The target is a DUF736 domain-containing protein from Pseudomonadota, possibly a single domain of it: MTTQTENNRPTHRIYAVNGNGDDAIWTPVAAAWANRDGKGFTLKFEAIPVTGRIVMREISSKEAENQGALA

The starting binder is a nanobody: AVQLQASGGGFVQPGGSLRLSCAASGFTLSNAVVNWFRQAPGKEREFVSEIFWGGGLTYYADSVKGRFTISRDNSKNTVYLQMNSLRAEDTATYYCAKDVPDPYRGKVSLYWGQGTQVTVSS

The two are predicted to dock like this:
Amino acid sequence: MTTQTENNRPTHRIYAVNGNGDDAIWTPVAAAWANRDGKGFTLKFEAIPVTGRIVMREISSKEAENQGALA
Amino acid sequence: AVQLQASGGGFVQPGGSLRLSCAASGFTLSNAVVNWFRQAPGKEREFVSEIFWGGGLTYYADSVKGRFTISRDNSKNTVYLQMNSLRAEDTATYYCAKDVPDPYRGKVSLYWGQGTQVTVSS
């Protein structure tokens, strides 16, 4: 079963990443949902990047137990 | 100080409206995905809505779709949640949170603000 929830929350975030290492700039460019059939993802873009590498990351499912650090 | 503060909660009768604000100080939301979550007593925190930095992508939980509207004003470094047609089941503490990519953990985390209480009761 995919993690696409009944509340329509995206399951993944797509970033355009520019630069290397700890100095890299991560710009969120799309929302993604893991498809229910387990065979891919559906993406909806806020912006189409023309530079940088494109990285997909899973969104943490235990939000109450996590506190991200601001950069 | 760096903080993310939700405000605008209160007591309201069923069918009423409230507008919540999520203001950042010490950092900018102009490049951020911002989320609203809520937590009722004895329940897990649940997703309500999110908005991308340009306002082009917005998403809502099915339980609030058509009644709640997320918006942003980057000049005020603030995201809003307009809540209309409120119901008793909307009673919860509402939190806003900013997406934070974490290159070391491989998952997107959230930076949580302090919450604001919404109580819908006759």

The site lies across the target's strands and neighboring loops. Target Arg13 forms salt bridges with binder Glu50 and Asp99, while target Glu46 hydrogen-bonds to the backbone of CDR2, the second binding loop. The third loop, CDR3, runs along target Glu58 to Ser60 and reaches Gly68.

Numbering is sequential along each chain and follows no antibody scheme. All structures and binding effects here are model predictions, not experimental findings. Each design mutates the incumbent, the best binder so far, and is compared with it.

## Design 1: positions 33 and 57

The variant with Val33 to Asp and Leu57 to Trp looks like a worse binder in the prediction. Originally, binder Val33 rests against target Arg13 and Pro28, and binder Leu57 against target Lys44, Phe45 and Glu46. The variant cannot be placed reliably, so contacts cannot explain the loss.

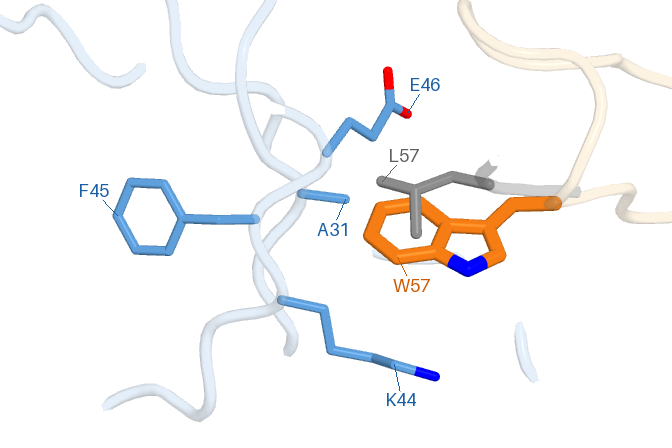
Leu57 to Trp, with the old side chain gray, the new one orange, and target Ala31, Lys44, Phe45 and Glu46 blue. Here and below, any dashes link polar atoms that lie close in one sampled model; the discussion ignores those that don't recur across predictions.

## Design 2: position 31

Calculations indicate that Asn31 to Phe is roughly neutral toward complex formation. Asparagine only grazes target Pro28, and phenylalanine only grazes Thr27 and Pro28. The ring probably buries too little surface to matter, and the starting binder stays.

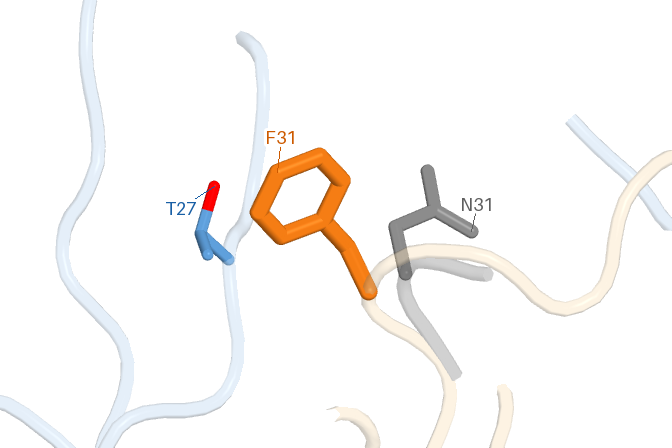
Asn31 to Phe beside target Thr27.

## Design 3: positions 57 and 107

Consider Leu57 to Trp with Lys107 to Glu. Predicted affinity is lowered. Binder Lys107 lies against target Glu58, so reversing its charge could cause repulsion. With no trustworthy structure and a second mutation present, that remains a guess.

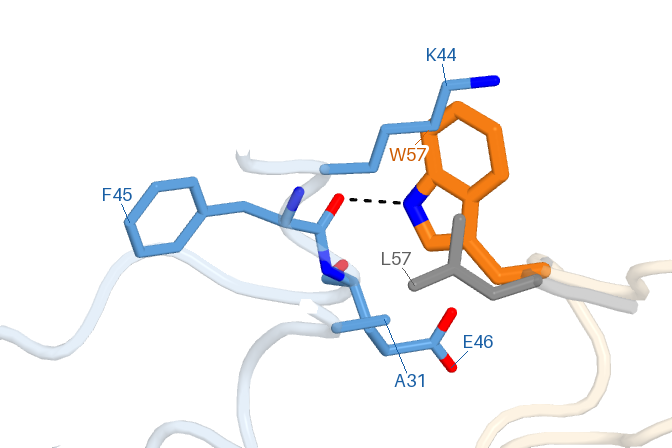
Leu57 to Trp near target Lys44, Phe45 and Glu46.

## Design 4: position 59

As for Tyr59 to Phe, the nanobody is predicted to bind better, and this becomes the incumbent. The ring keeps its contacts with target Pro10, Ala31 and Trp33 and adds Lys44. This largely nonpolar patch may favor losing the hydroxyl, which is costly to remove from water without a hydrogen-bond partner.

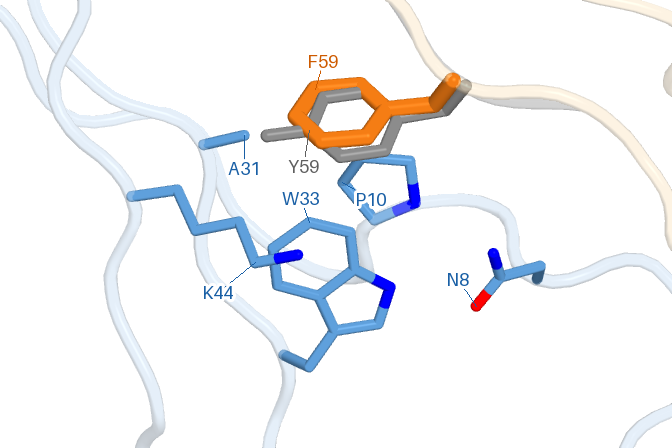
Tyr59 to Phe among target Pro10, Ala31, Trp33 and Lys44.

## Design 5: position 57

Given Leu57 to Trp alone, computed binding drops sharply. Leucine fits against target Lys44 to Glu46 while its backbone bonds to Glu46. Tryptophan yields no dependable complex, perhaps because it is too bulky. It may therefore have contributed to the losses in designs 1 and 3.

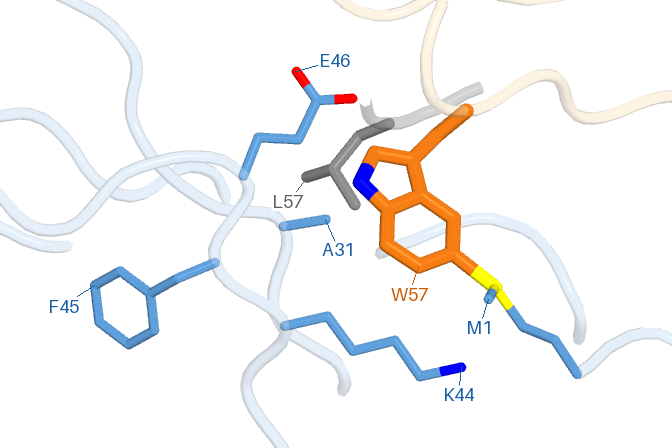
Leu57 to Trp with target Ala31, Lys44, Phe45 and Glu46.

## Design 6: position 108

The Val108 to Ile variant looks like a weaker binder in the model. Isoleucine still touches target Tyr15 and Ile59 and now reaches Arg13, but loses valine's backbone hydrogen bonds to target Glu58 and Ser60. The extra carbon may push the paired backbones apart.

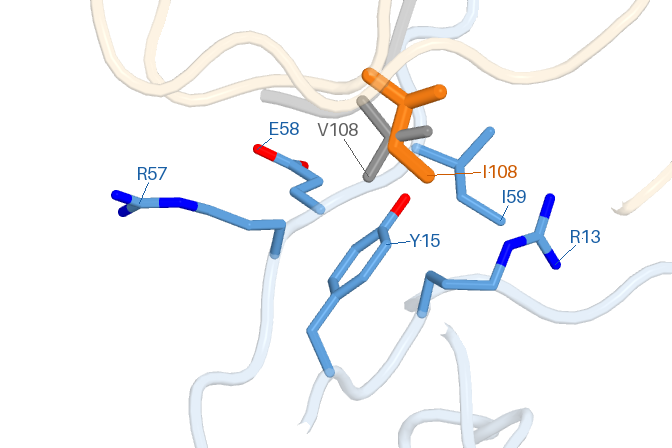
Val108 to Ile near target Arg13, Tyr15, Glu58 and Ile59.

## Design 7: positions 53 and 99

Calculations indicate that Trp53 to Tyr with Asp99 to Glu favors complex formation, so both join Phe59 in the incumbent. Tyr53 gives up tryptophan's contacts with target Pro28, Glu46 and Ala47. Glu99 keeps the salt bridge to target Arg13, and the backbones of binder Asp102 and Arg105 gain hydrogen bonds to target Arg57. The longer acid may let CDR3 settle differently, but neither mutation can be credited alone.

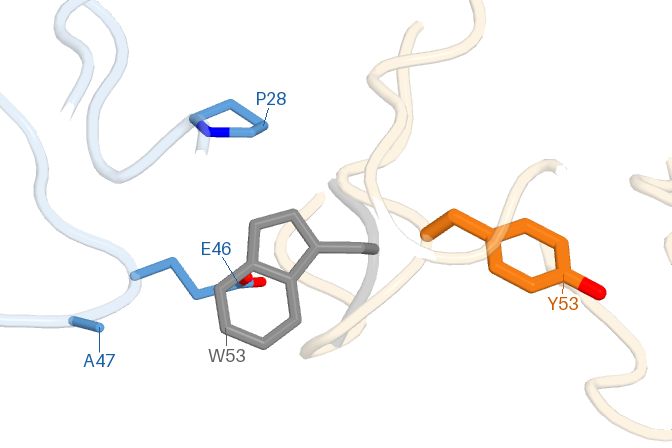
Trp53 to Tyr with target Pro28, Glu46 and Ala47.

## Design 8: positions 56 and 59

Consider Gly56 to Ser with Phe59 to Tyr. Predicted affinity is greatly lowered. Serine adds a hydrogen bond to target Glu46, and tyrosine keeps phenylalanine's partners. Elsewhere, binder Phe52 loses target Pro28 and binder Asp102 loses target Arg57, suggesting a shift that outweighs the new bond.

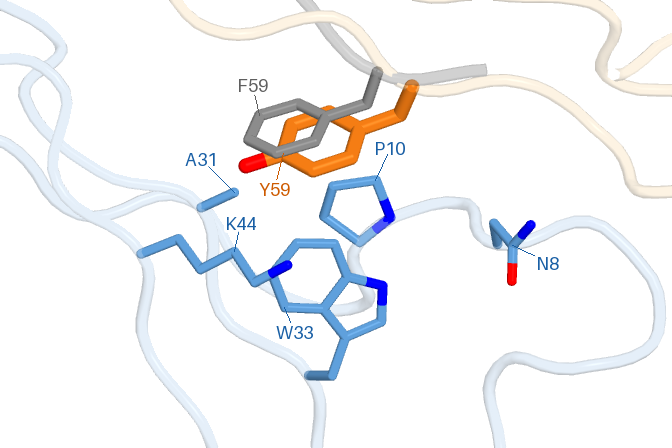
Phe59 to Tyr near target Ala31, Trp33 and Lys44.

## Design 9: positions 33 and 109

As for Val33 to Pro with Ser109 to His, modelled binding ends up far worse. Proline retains valine's contacts with target Arg13 and Pro28, while histidine, like serine, merely brushes target Ser60. These contacts explain little, and either proline's constrained backbone or histidine's bulk could be responsible.

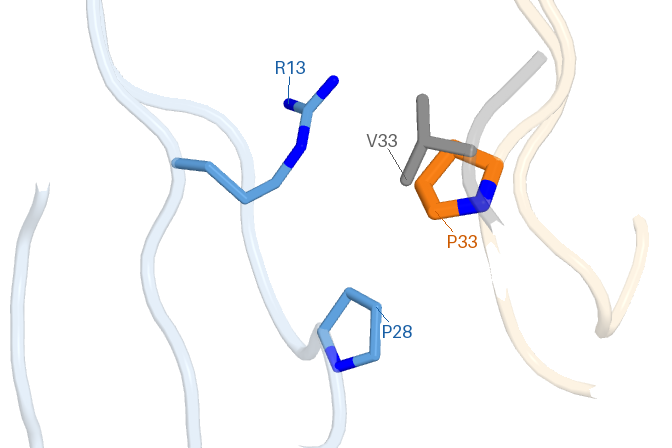
Val33 to Pro beside target Arg13 and Pro28.

## Design 10: position 110

Given Leu110 to Tyr, predicted binding falls steeply. Tyrosine preserves the backbone bond to target Gly68, adds a hydrogen bond to target Arg9 and leans on Glu63. However, binder Tyr60 and Asp102 lose their backbone bonds to target Asn8 and Arg57, respectively. Making room for the ring may disturb the wider interface.

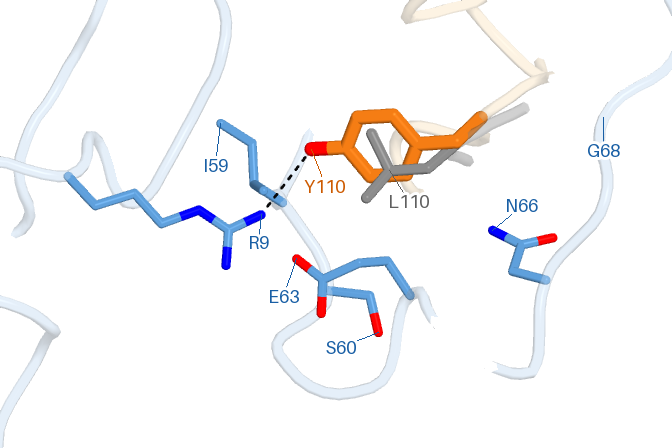
Leu110 to Tyr among target Arg9, Glu63 and Gly68.

## Design 11: position 59

The Phe59 to Tyr variant looks like a worse binder in the calculations. Both rings touch target Ala31, Trp33 and Lys44, so the hydroxyl again seems a liability, as in design 4. The loss is smaller than in design 8, suggesting that Ser56 carries its own cost there.

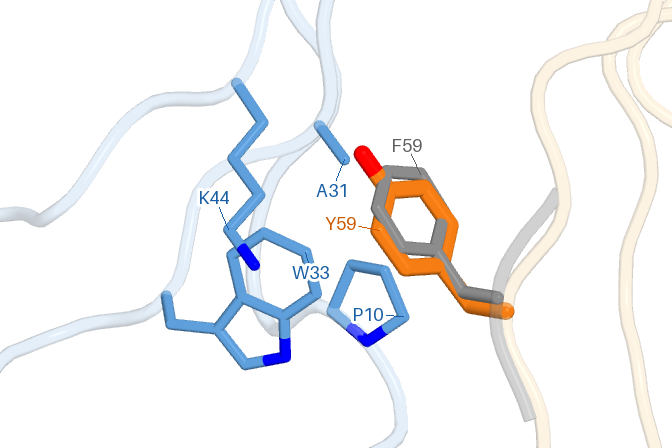
Phe59 to Tyr with target Pro10, Ala31, Trp33 and Lys44.

## Design 12: position 105

Calculations indicate that Arg105 to Glu strongly disfavors complex formation. The backbone bond to target Arg57 disappears, as do those from binder Leu110 and Trp112 to target Gly68 and Gln67. A side chain can matter even when the contact runs through its backbone: here the charge reversal may reshape CDR3.

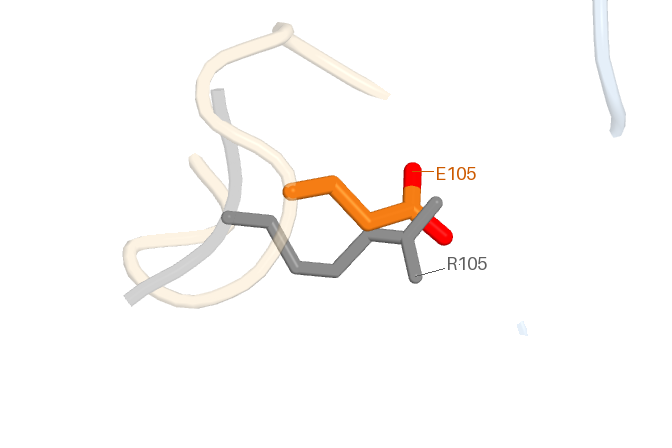
Arg105 to Glu, with no target residue close enough to draw.

## Design 13: positions 57 and 104

Consider Leu57 to Phe with Tyr104 to Asp. Expected affinity is much lower. Phenylalanine touches target Lys44 to Glu46 but loses leucine's backbone bond to Glu46. Aspartate loses tyrosine's hydrogen bond and packing with target Asp22, which may repel it. Either mutation could account for the decline.

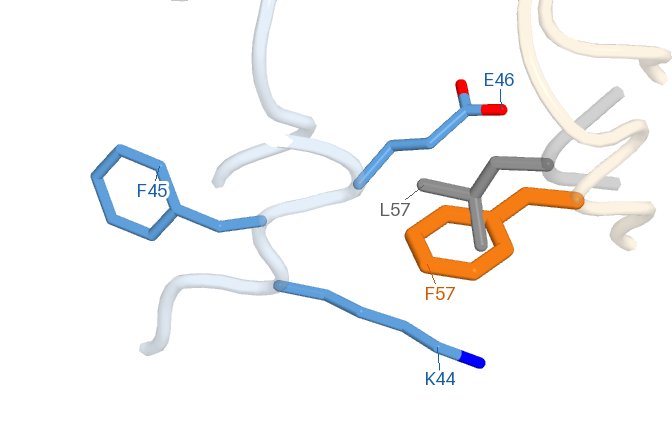
Leu57 to Phe beside target Lys44, Phe45 and Glu46.

## Design 14: position 52

As for Phe52 to Tyr, the nanobody is predicted to bind far worse. Phenylalanine nestles among target Arg13, Pro28 to Ala31, and Glu46. Tyrosine adds hydrogen bonds to Arg13 and the backbone of Ala30 and Ala31, but loses packing against Val29 and Ala31. The new bonds apparently fail to repay the lost packing and the burial of a polar group.

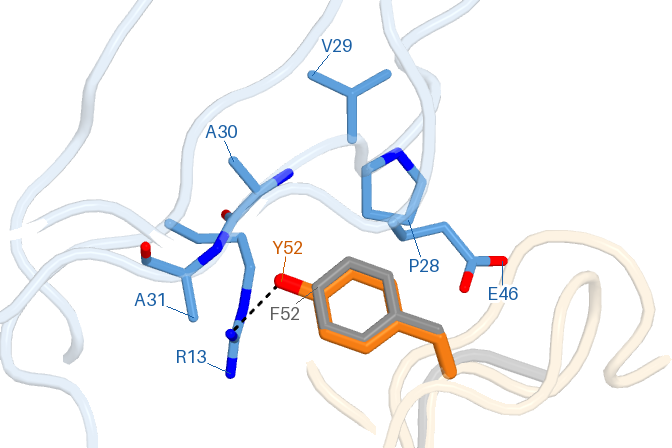
Phe52 to Tyr among target Arg13, Pro28 to Ala31, and Glu46.

## Design 15: positions 27 and 55

Given Phe27 to Tyr and Gly55 to Ser, computed binding drops sharply. Tyr27 loses phenylalanine's contact with target Leu70. Ser55 reaches target Glu46 through its side chain instead of its backbone, and binder Gly56 loses its backbone bond there too. Both disruptions are plausible causes.

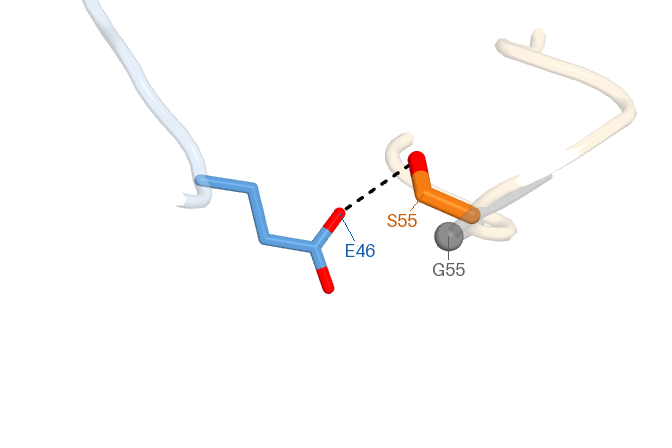
Gly55 to Ser beside target Glu46.

## Design 16: position 109

The Ser109 to Tyr variant looks like a much weaker binder in the model. Serine hardly meets the target, whereas tyrosine presses against target Ser60, Lys62 and Ala64. Meanwhile, binder Asp102 and Arg105 lose their bonds to target Arg57, suggesting that bulk here displaces CDR3.

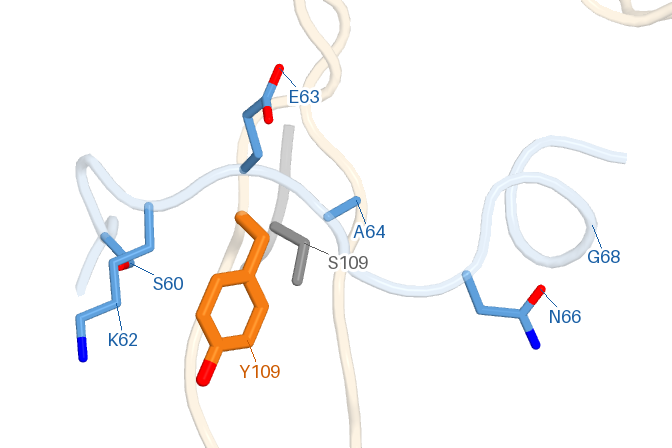
Ser109 to Tyr near target Ser60, Lys62 and Ala64.

## What the target asks of a binder

The best binder is design 7, carrying Trp53 to Tyr, Tyr59 to Phe and Asp99 to Glu: AVQLQASGGGFVQPGGSLRLSCAASGFTLSNAVVNWFRQAPGKEREFVSEIFYGGGLTFYADSVKGRFTISRDNSKNTVYLQMNSLRAEDTATYYCAKEVPDPYRGKVSLYWGQGTQVTVSS

It is predicted to bind far better than the starting nanobody, with moderate confidence in its modelled interface.

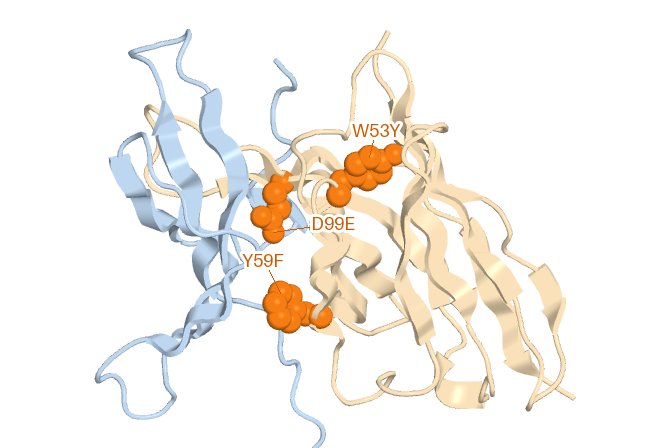
The final complex, with the target pale blue, the binder pale orange and the mutated side chains as orange spheres.

The predictions favor phenylalanine over tyrosine at binder positions 52 and 59, against the largely nonpolar surface around target Ala31. The favored design pairs binder Glu50 and Glu99 with target Arg13, although Glu99 is supported only together with Tyr53. It also keeps binder Val33 against target Pro28, Phe27 against target Leu70, and Tyr104 against target Asp22, none of them tested alone.

Backbone hydrogen bonds appear to carry much of the rest. The predictions favor keeping binder Gly55, Gly56 and a modestly sized Leu57 around target Glu46, and binder Arg105 and a compact Val108 along target Arg57 to Ser60. They argue against large aromatics at binder positions 57, 109 and 110, an acid at 105, and new side-chain contacts that come at the expense of the CDR3 backbone bonds.